Q: The target is a Gp27 family phage protein from Klebsiella, or possibly one domain of it: MARTSPIDRLPADIKNQLYKELINTNFTDYDHIYSWLIGKGFNISRSSIHRYSVKHKDEIIGLSYEDRIKKANLRLSALNIASQLYSGEAPNDIKNRAELILKWAFIQ

The starting antibody Fv, with each chain numbered sequentially, is: VH: EVQLVESGGGLVQPGGSLRLSCAASGFTISDYQMHWVRQAPGKGLEWVAVVFPKYNVTNYADSVKGRFTISADTSKNTAYLQMNSLRAEDTAVYYCSRTDIDDDGALDYWGQGTLVTVSS VL: DIQMTQSPSSLSASVGDRVTITCRASQDNYDSLAWYQQKPGKAPKLLIYSADTLQSGVPSRFSGSRSGTDFTLTISSLQPEDFATYYCQQGPYSGITWTFGQGTKVEIK

This is the structural model for those sequences.
Amino acid sequence: MARTSPIDRLPADIKNQLYKELINTNFTDYDHIYSWLIGKGFNISRSSIHRYSVKHKDEIIGLSYEDRIKKANLRLSALNIASQLYSGEAPNDIKNRAELILKWAFIQ
Amino acid sequence: EVQLVESGGGLVQPGGSLRLSCAASGFTISDYQMHWVRQAPGKGLEWVAVVFPKYNVTNYADSVKGRFTISADTSKNTAYLQMNSLRAEDTAVYYCSRTDIDDDGALDYWGQGTLVTVSS
Amino acid sequence: DIQMTQSPSSLSASVGDRVTITCRASQDNYDSLAWYQQKPGKAPKLLIYSADTLQSGVPSRFSGSRSGTDFTLTISSLQPEDFATYYCQQGPYSGITWTFGQGTKVEIK
Repeated sequence: MARTSPIDRLPADIKNQLYKELINTNFTDYDHIYSWLIGKGFNISRSSIHRYSVKHKDEIIGLSYEDRIKKANLRLSALNIASQLYSGEAPNDIKNRAELILKWAFIQ
Repeated sequence: EVQLVESGGGLVQPGGSLRLSCAASGFTISDYQMHWVRQAPGKGLEWVAVVFPKYNVTNYADSVKGRFTISADTSKNTAYLQMNSLRAEDTAVYYCSRTDIDDDGALDYWGQGTLVTVSS
Repeated sequence: DIQMTQSPSSLSASVGDRVTITCRASQDNYDSLAWYQQKPGKAPKLLIYSADTLQSGVPSRFSGSRSGTDFTLTISSLQPEDFATYYCQQGPYSGITWTFGQGTKVEIK
């Protein structure tokens, strides 16, 4: 019977950060991933990390892509709002206003 | 052939210091976690400290934190345990052991131990 | 920190008996558990790692299992050379610490 991976037992926020670390290193730096997890207080072997990342690679990439798409959509929505409110301003000024709208939205 | 040879044990007064060495051969300590585990006479095993030589990361049991320092010198393939402010309850045989960083925490090879006696 | 409660603290058994030793973790810590055998005057020897995987060179009469937070070492047919003290040991799930059980002394009748 296959065992549940120690990765599946990580706190959700740590697991999400692990996914980002794997993507940011293009699945090539397991020394970094291992030492990063130790810094978070989790001793998971490099072989367990590697096996998990290979088995779940498409899922990991897909979830990161979905997150990036959601972030891009929020930025585009803020840009649309700023262009309506500040019609006539230079494009860089409208973009700066969109960034302020996003910052306001995430302060919650 | 894998060998771990502990040295540096002996008799020391309370408040004193000792430095233990664990010389490794047959493997490269950079690929391993290096551990110290102690056993007081007639008692069970107690984990003391770990070093990850490749990453220069350490951690300690609460009973020794602030008094003991584990370290590694990869050029000499040797781990060390600096023991300061020694107490009678630190009296034990000190074992060096290892775990492959690609393995889930098993201490697969042990040295024969070095005795530390803290007595007035 | 995870606390390990090992039981029994000692037992006496005859050659050929089935012997069972239990460790209970105070909280779920995955399968990062190992079993060690220690004979008087000697360093511990790894028997079982990852809860149920037999170390190379260890006789097949030794086995390990897990049920929730309960871990069991079984000697299917006790031999005279199995007189020793047995320890469980948890590796870290959180906190990068290692914890041994109190030990179980197995005496041959």

A: All structures and binding effects here are predicted by computation, not measured.

Q: Light Tyr30, in CDR-L1, hydrogen-bonds to the backbone of target Thr4 and packs against Pro6 and Arg9. Claim: light Tyr30Phe is predicted to bind better than the starting design. Agree or disagree?

A: Disagree; it is predicted to bind far worse, and no reliable pose emerges. Phenylalanine lacks the hydroxyl, which may help anchor this particular design.

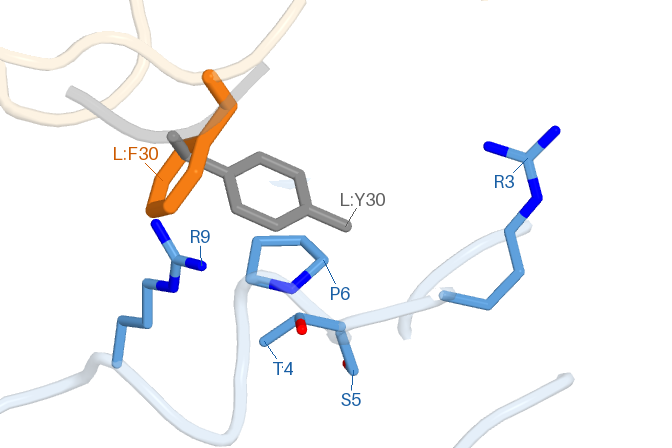
Light Tyr30Phe near target Thr4, Pro6 and Arg9, with the old side chain gray, the new one orange and target residues blue. The close-ups each come from a single predicted structure, whose polar contacts are dashed; the description keeps to bonds found in a majority of the models.

Q: Heavy Tyr55, in CDR-H2, hydrogen-bonds to target Asp31 and rests against it, Tyr34 and Ser35. Does heavy Tyr55Ile leave predicted binding intact?

A: No, it impairs it, and the placement becomes uncertain. Isoleucine offers neither ring nor hydroxyl, which may be costly in these surroundings.

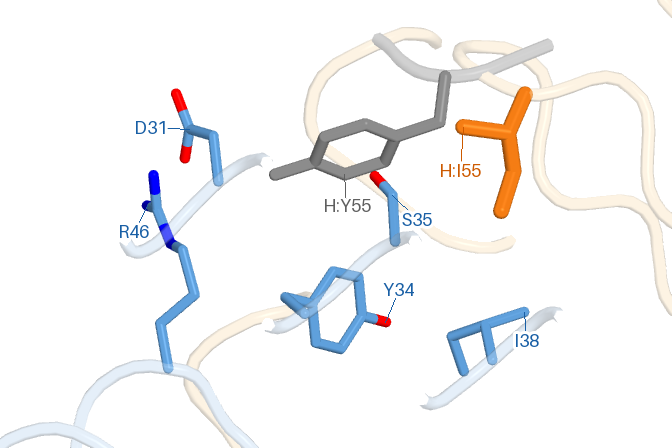
Heavy Tyr55Ile with target Asp31, Tyr34 and Ser35.

Q: Light Ile96, in CDR-L3, touches target Ile38, Gly41 and Asn43. Does light Ile96Phe reduce predicted binding?

A: No, it increases it, and this variant becomes the incumbent. The ring keeps those contacts and reaches target Phe42, probably covering the patch more fully. Light Pro92 trades packing on target Asn43 for a backbone hydrogen bond, and heavy Tyr55 stops packing on target Asp31.

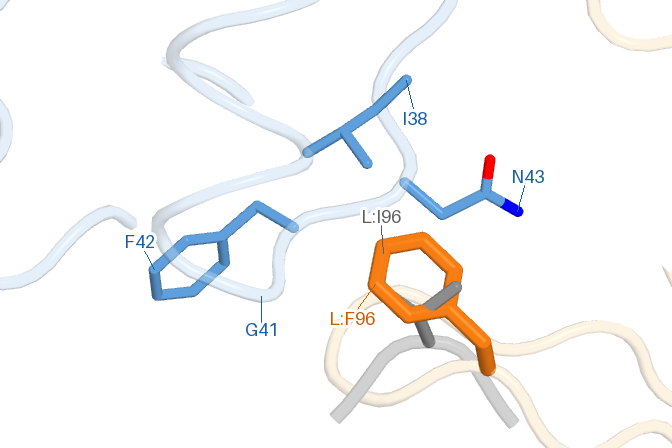
Light Ile96Phe with target Ile38, Gly41, Phe42 and Asn43.

Q: Heavy Tyr55 now lies against target Tyr34, Ser35 and Ile38. Light Ser94 touches target Phe42, and light Gly95 pairs backbones with target Gly41. Is heavy Tyr55Leu with light Ser94Leu/Gly95Leu predicted to beat the incumbent?

A: No, it comes out far worse, with no dependable pose. Leucines in place of small residues may crowd CDR-L3, but no single change can be blamed.

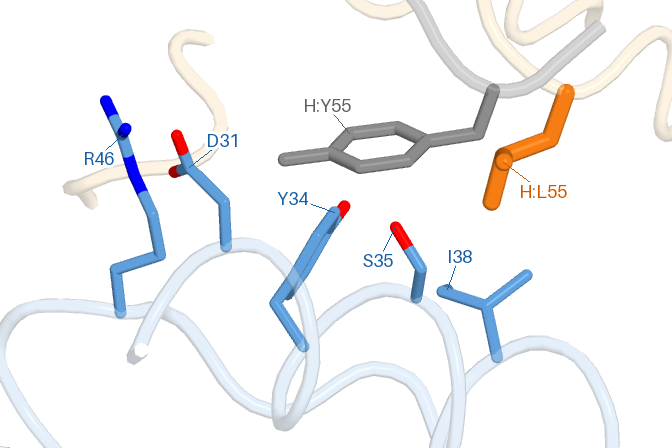
Heavy Tyr55Leu with target Tyr34, Ser35 and Ile38.

Q: Next is heavy Tyr55Ile with light Tyr30Phe/Asp31Lys. Heavy Tyr55 sits as before, light Tyr30 packs on target Arg9, and light Asp31 forms a salt bridge with target Arg3. Does predicted binding survive?

A: Yes, and it improves, giving a new incumbent. Heavy Ile55 touches target Ser35 and Ile38, light Lys31 touches target Asn43, and light Phe30 and Asp28 make backbone hydrogen bonds with target Arg9. Heavy Asp102 gains packing on target Arg46. Tyr55Ile and Tyr30Phe each hurt the starting design, so context seems decisive, though light Lys31 and Phe96 cannot be separated as causes.

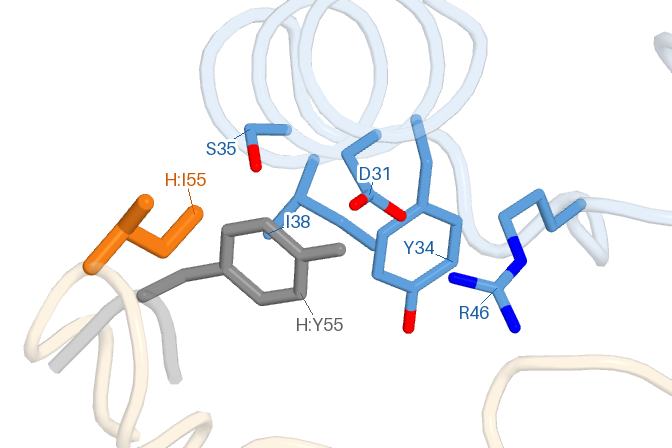
Heavy Tyr55Ile with target Ser35 and Ile38.

Q: Heavy Phe52, in CDR-H2, leans on target Tyr34 and Ile38. Does heavy Phe52Tyr weaken predicted binding?

A: Yes, greatly. The ring keeps its partners and adds a hydrogen bond to target Ser35. However, heavy Lys54 loses its salt bridge to target Asp31, light Gly95 its bond to target Gly41, and light Phe96 its contact with target Phe42. In this setting, fitting the hydroxyl may shift the wider interface.

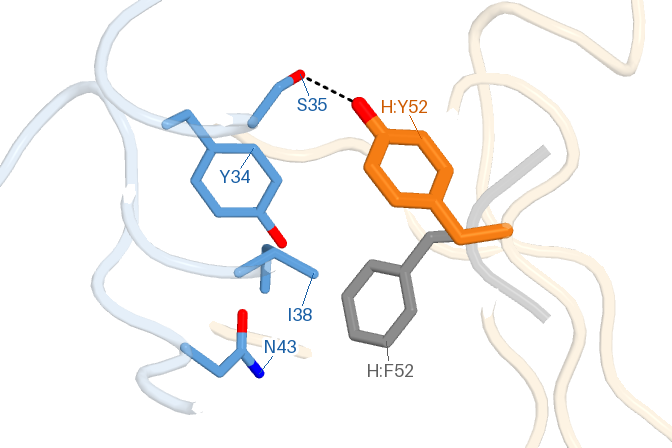
Heavy Phe52Tyr with target Tyr34, Ser35 and Ile38.

Q: Light Pro92 makes a backbone hydrogen bond with target Asn43. Claim: light Pro92Asp is a better predicted binder than the incumbent. Agree or disagree?

A: Disagree; it is far worse, and no pose can be trusted. Proline probably holds CDR-L3 in shape, while aspartate adds flexibility and charge.

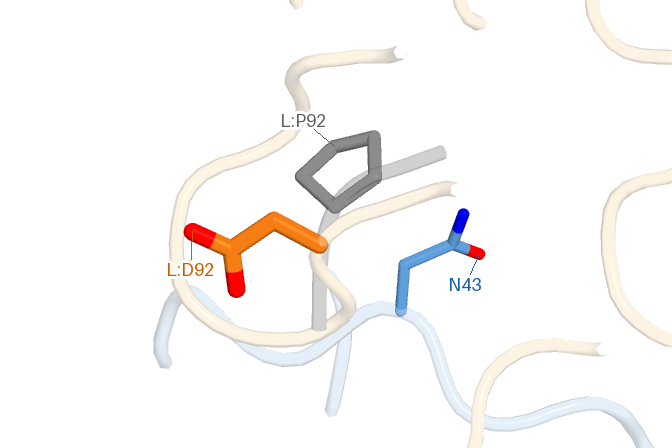
Light Pro92Asp with target Asn43.

Q: Heavy Asp102, in CDR-H3, packs and forms a salt bridge with target Arg46, and makes backbone hydrogen bonds with Ser47. Does heavy Asp102Pro preserve predicted binding?

A: No, it impairs it severely, leaving the pose unresolved. Proline removes both the charge and the backbone NH, and either could matter.

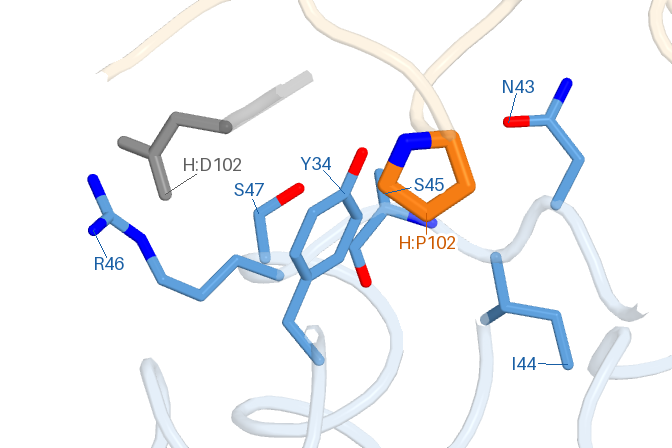
Heavy Asp102Pro, laid onto the earlier design's pose, with target Arg46 and Ser47.

Q: Heavy Ile101 touches target Tyr34 and pairs backbones with Arg46. Light Asp52, in CDR-L2, has no lasting contact. Light Tyr93 packs on target Pro6, Arg9, Phe42 and Ile44, and hydrogen-bonds to the backbones of Pro6, Leu10 and Asn43. Does heavy Ile101Thr with light Asp52Glu/Tyr93Ile reduce predicted binding?

A: Yes, it reduces it. Heavy Thr101 still touches target Tyr34 and hydrogen-bonds to Arg46, and light Glu52 stays disengaged. Light Ile93 loses target Phe42 and the bonds to Pro6 and Leu10. The missing ring is a plausible cause, though it is not isolated.

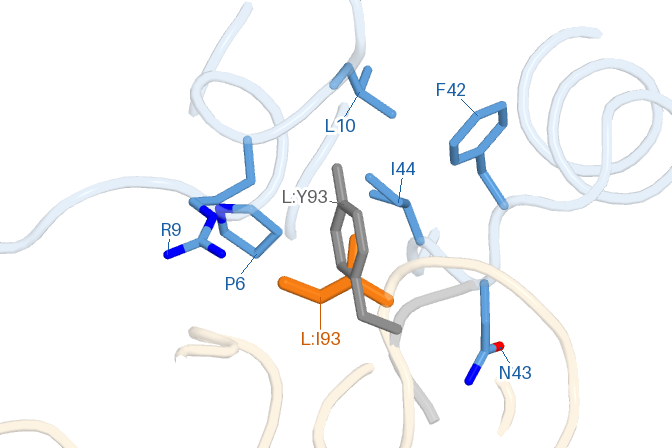
Light Tyr93Ile with target Pro6, Leu10, Phe42 and Ile44.

Q: Light Tyr93 holds those same contacts, light Gly95 bonds to target Gly41, and light Phe96 covers target Ile38 and Gly41 through Asn43. Is light Tyr93His/Gly95Asp/Phe96Arg a better predicted binder?

A: No, it is far worse, with no convincing placement. Polar and charged groups probably suit this largely nonpolar patch poorly.

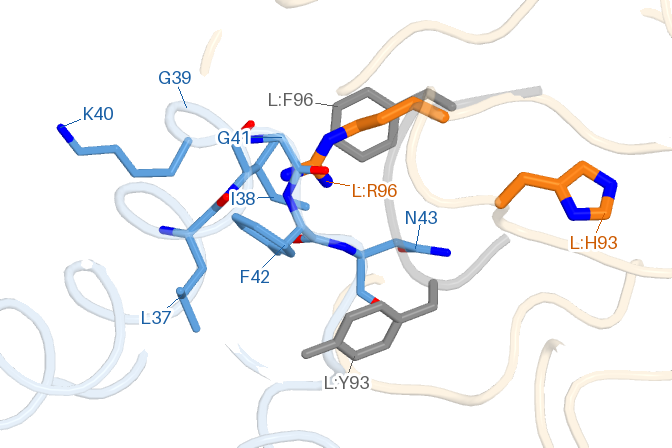
Light Tyr93His/Phe96Arg, laid onto the earlier design's pose, with target Ile38, Gly41, Phe42 and Asn43.

Q: Light Asp52 makes no steady contact with the target. Does light Asp52Asn leave predicted binding intact?

A: Yes, essentially untouched, so the incumbent stays. The asparagine is equally disengaged, which likely explains the tolerance, although light framework Arg66 now meets target Arg3.

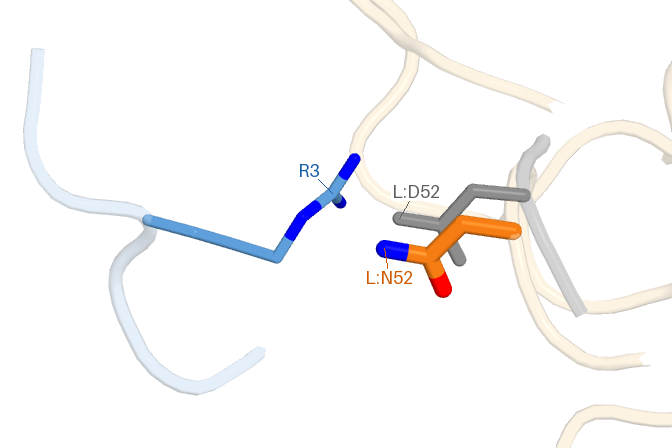
Light Asp52Asn with target Arg3.

Q: Heavy Ile55 touches target Ser35 and Ile38, heavy Asp102 holds target Arg46 and Ser47, and light Ser94 touches target Phe42. Does heavy Ile55Phe/Asp102Thr with light Ser94Gly lower predicted binding?

A: Yes, sharply. Heavy Phe55 adds target Tyr34, and light Gly94 pairs backbones with target Asn43. But heavy Thr102 keeps only a backbone bond with target Ser47, and heavy Gln33 loses its bond to target Asn43. The lost Arg46 salt bridge may contribute, among several changes.

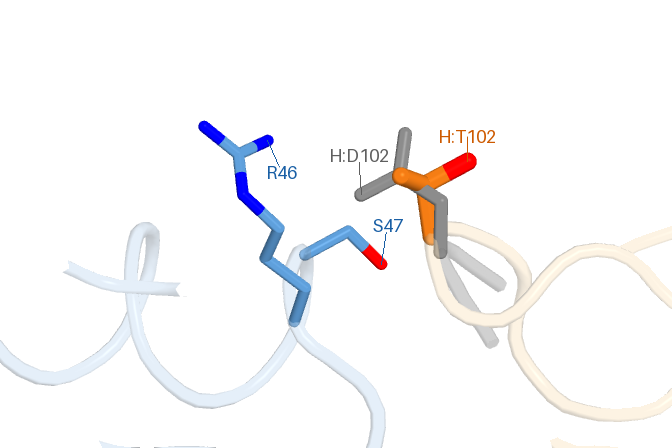
Heavy Asp102Thr with target Arg46 and Ser47.

Q: Heavy Phe52 and light Phe96 both contact target Ile38, while heavy Asp102 pairs with target Arg46. Claim: heavy Phe52Leu/Asp102Ser with light Phe96Met improves predicted binding. Agree or disagree?

A: Disagree; it is much worse, and no firm pose appears. Aromatic surface and a negative charge vanish together, so either loss could be responsible.

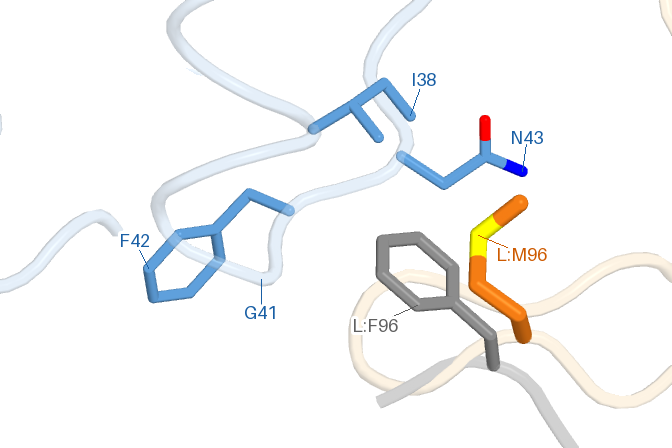
Light Phe96Met with target Ile38, Gly41, Phe42 and Asn43.

Q: Heavy Phe52 and Ile101 both touch target Tyr34, the former also reaching Ile38 and the latter the Arg46 backbone. Heavy Asp103 only grazes target Ser45 and Ser47. Does predicted binding withstand heavy Phe52Tyr/Ile101Lys/Asp103Tyr?

A: Yes, and it improves, making this the incumbent. Heavy Tyr52 hydrogen-bonds to target Ser35, and heavy Tyr103 has no stable contact. Heavy Lys101 keeps the backbone bond, lies along target Tyr34 and Arg46, and forms a salt bridge with target Asp31, which heavy Lys54 releases. That replacement may explain why Tyr52 is now tolerated, but no variant isolates it.

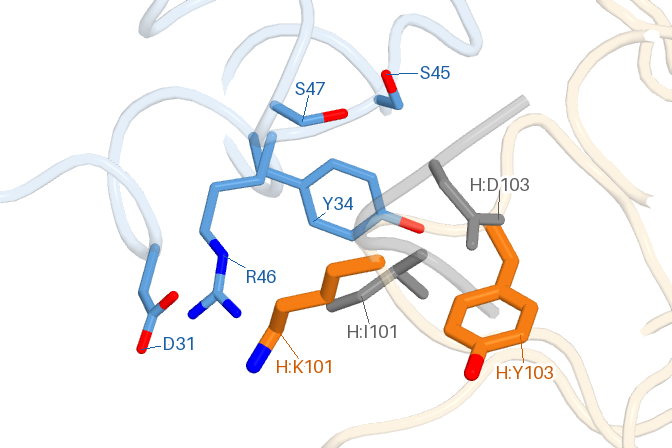
Heavy Ile101Lys/Asp103Tyr with target Asp31, Tyr34, Arg46 and Ser47.

Q: Heavy Gln33, in CDR-H1, hydrogen-bonds to target Tyr34 and Asn43. Light Phe30 packs along target Thr4 to Pro6 and Arg9, and light Pro92 bonds to target Asn43. Does heavy Gln33Met with light Phe30Tyr/Pro92Asp reduce predicted binding?

A: Yes, greatly. Heavy Met33 trades its hydrogen bonds for contact with target Ile38, light Tyr30 retains only target Thr4 and Pro6, and light Asp92 hardly reaches target Asn43. A looser hold on Asn43 may matter, consistent with Pro92Asp faring badly alone.

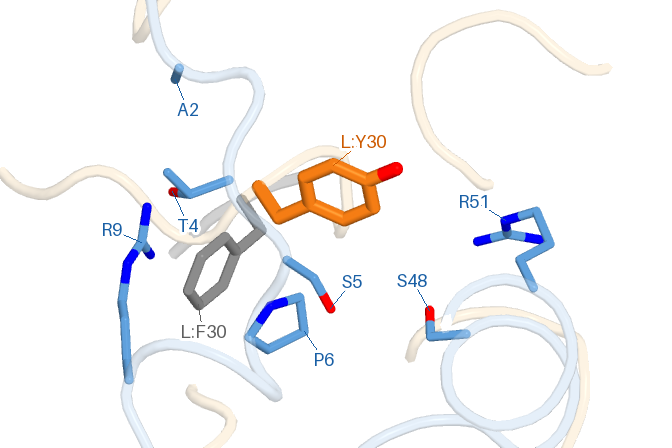
Light Phe30Tyr with target Thr4, Ser5, Pro6 and Arg9.

Q: Light Tyr93 still spans target Pro6, Arg9, Phe42 and Ile44, bonding to the Pro6, Leu10 and Asn43 backbones. Is light Tyr93Trp a better predicted binder than the incumbent?

A: No, it is about equal, and is not kept. Tryptophan retains the Asn43 bond and all the packing except on Ile44, but drops the Pro6 and Leu10 bonds. Light Gly95 regains target Gly41. A large ring may matter more here than the hydroxyl.

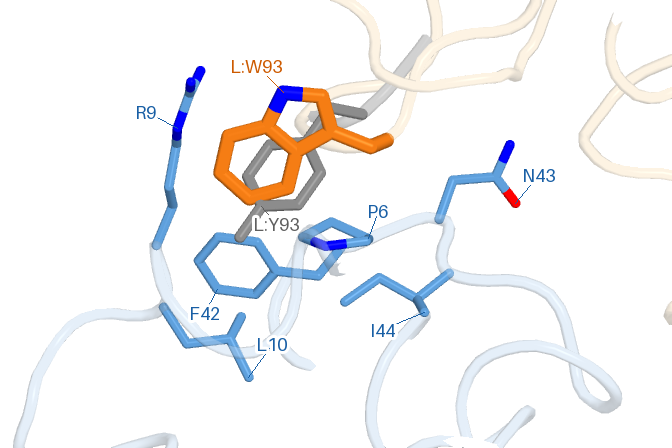
Light Tyr93Trp with target Pro6, Arg9, Phe42 and Asn43.

Q: Which design is best overall?

A: The one carrying heavy Phe52Tyr/Tyr55Ile/Ile101Lys/Asp103Tyr and light Tyr30Phe/Asp31Lys/Ile96Phe. It is predicted to bind far better than the start, with a confidently modelled interface: VH: EVQLVESGGGLVQPGGSLRLSCAASGFTISDYQMHWVRQAPGKGLEWVAVVYPKINVTNYADSVKGRFTISADTSKNTAYLQMNSLRAEDTAVYYCSRTDKDYDGALDYWGQGTLVTVSS VL: DIQMTQSPSSLSASVGDRVTITCRASQDNFKSLAWYQQKPGKAPKLLIYSADTLQSGVPSRFSGSRSGTDFTLTISSLQPEDFATYYCQQGPYSGFTWTFGQGTKVEIK

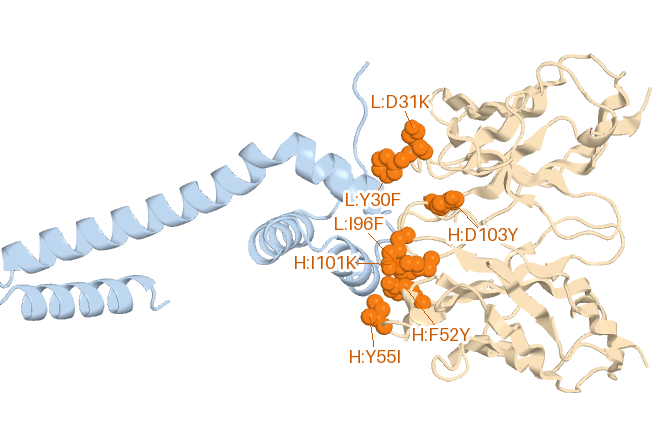
The final complex, with the target pale blue, the binder pale orange and side chains that differ from the start as orange spheres.

Q: What does this target want from a binder?

A: The predictions favor aromatic rings in CDR-L3: phenylalanine at light 96 over target Ile38 and Phe42, and tyrosine or tryptophan at light 93 between target Pro6 and Phe42. Light Pro92 and heavy Gln33 hold target Asn43, while heavy Tyr52, Ile55 and Val57 gather around target Ile38, and light Phe30 lines the target's N-terminal stretch.

They also favor matched charges: heavy Asp102 for target Arg46 and, less directly tested, heavy Lys101 for target Asp31 and light Asp28 for target Arg9.

They disfavor replacing heavy Asp102 or light Pro92 and, on evidence from combined changes, putting bulk or charge at light 94 and 95 or removing the rings at light 93 and 96. Light 30 and heavy 52 and 55 depend on context, so judge changes there together with the rest of the design.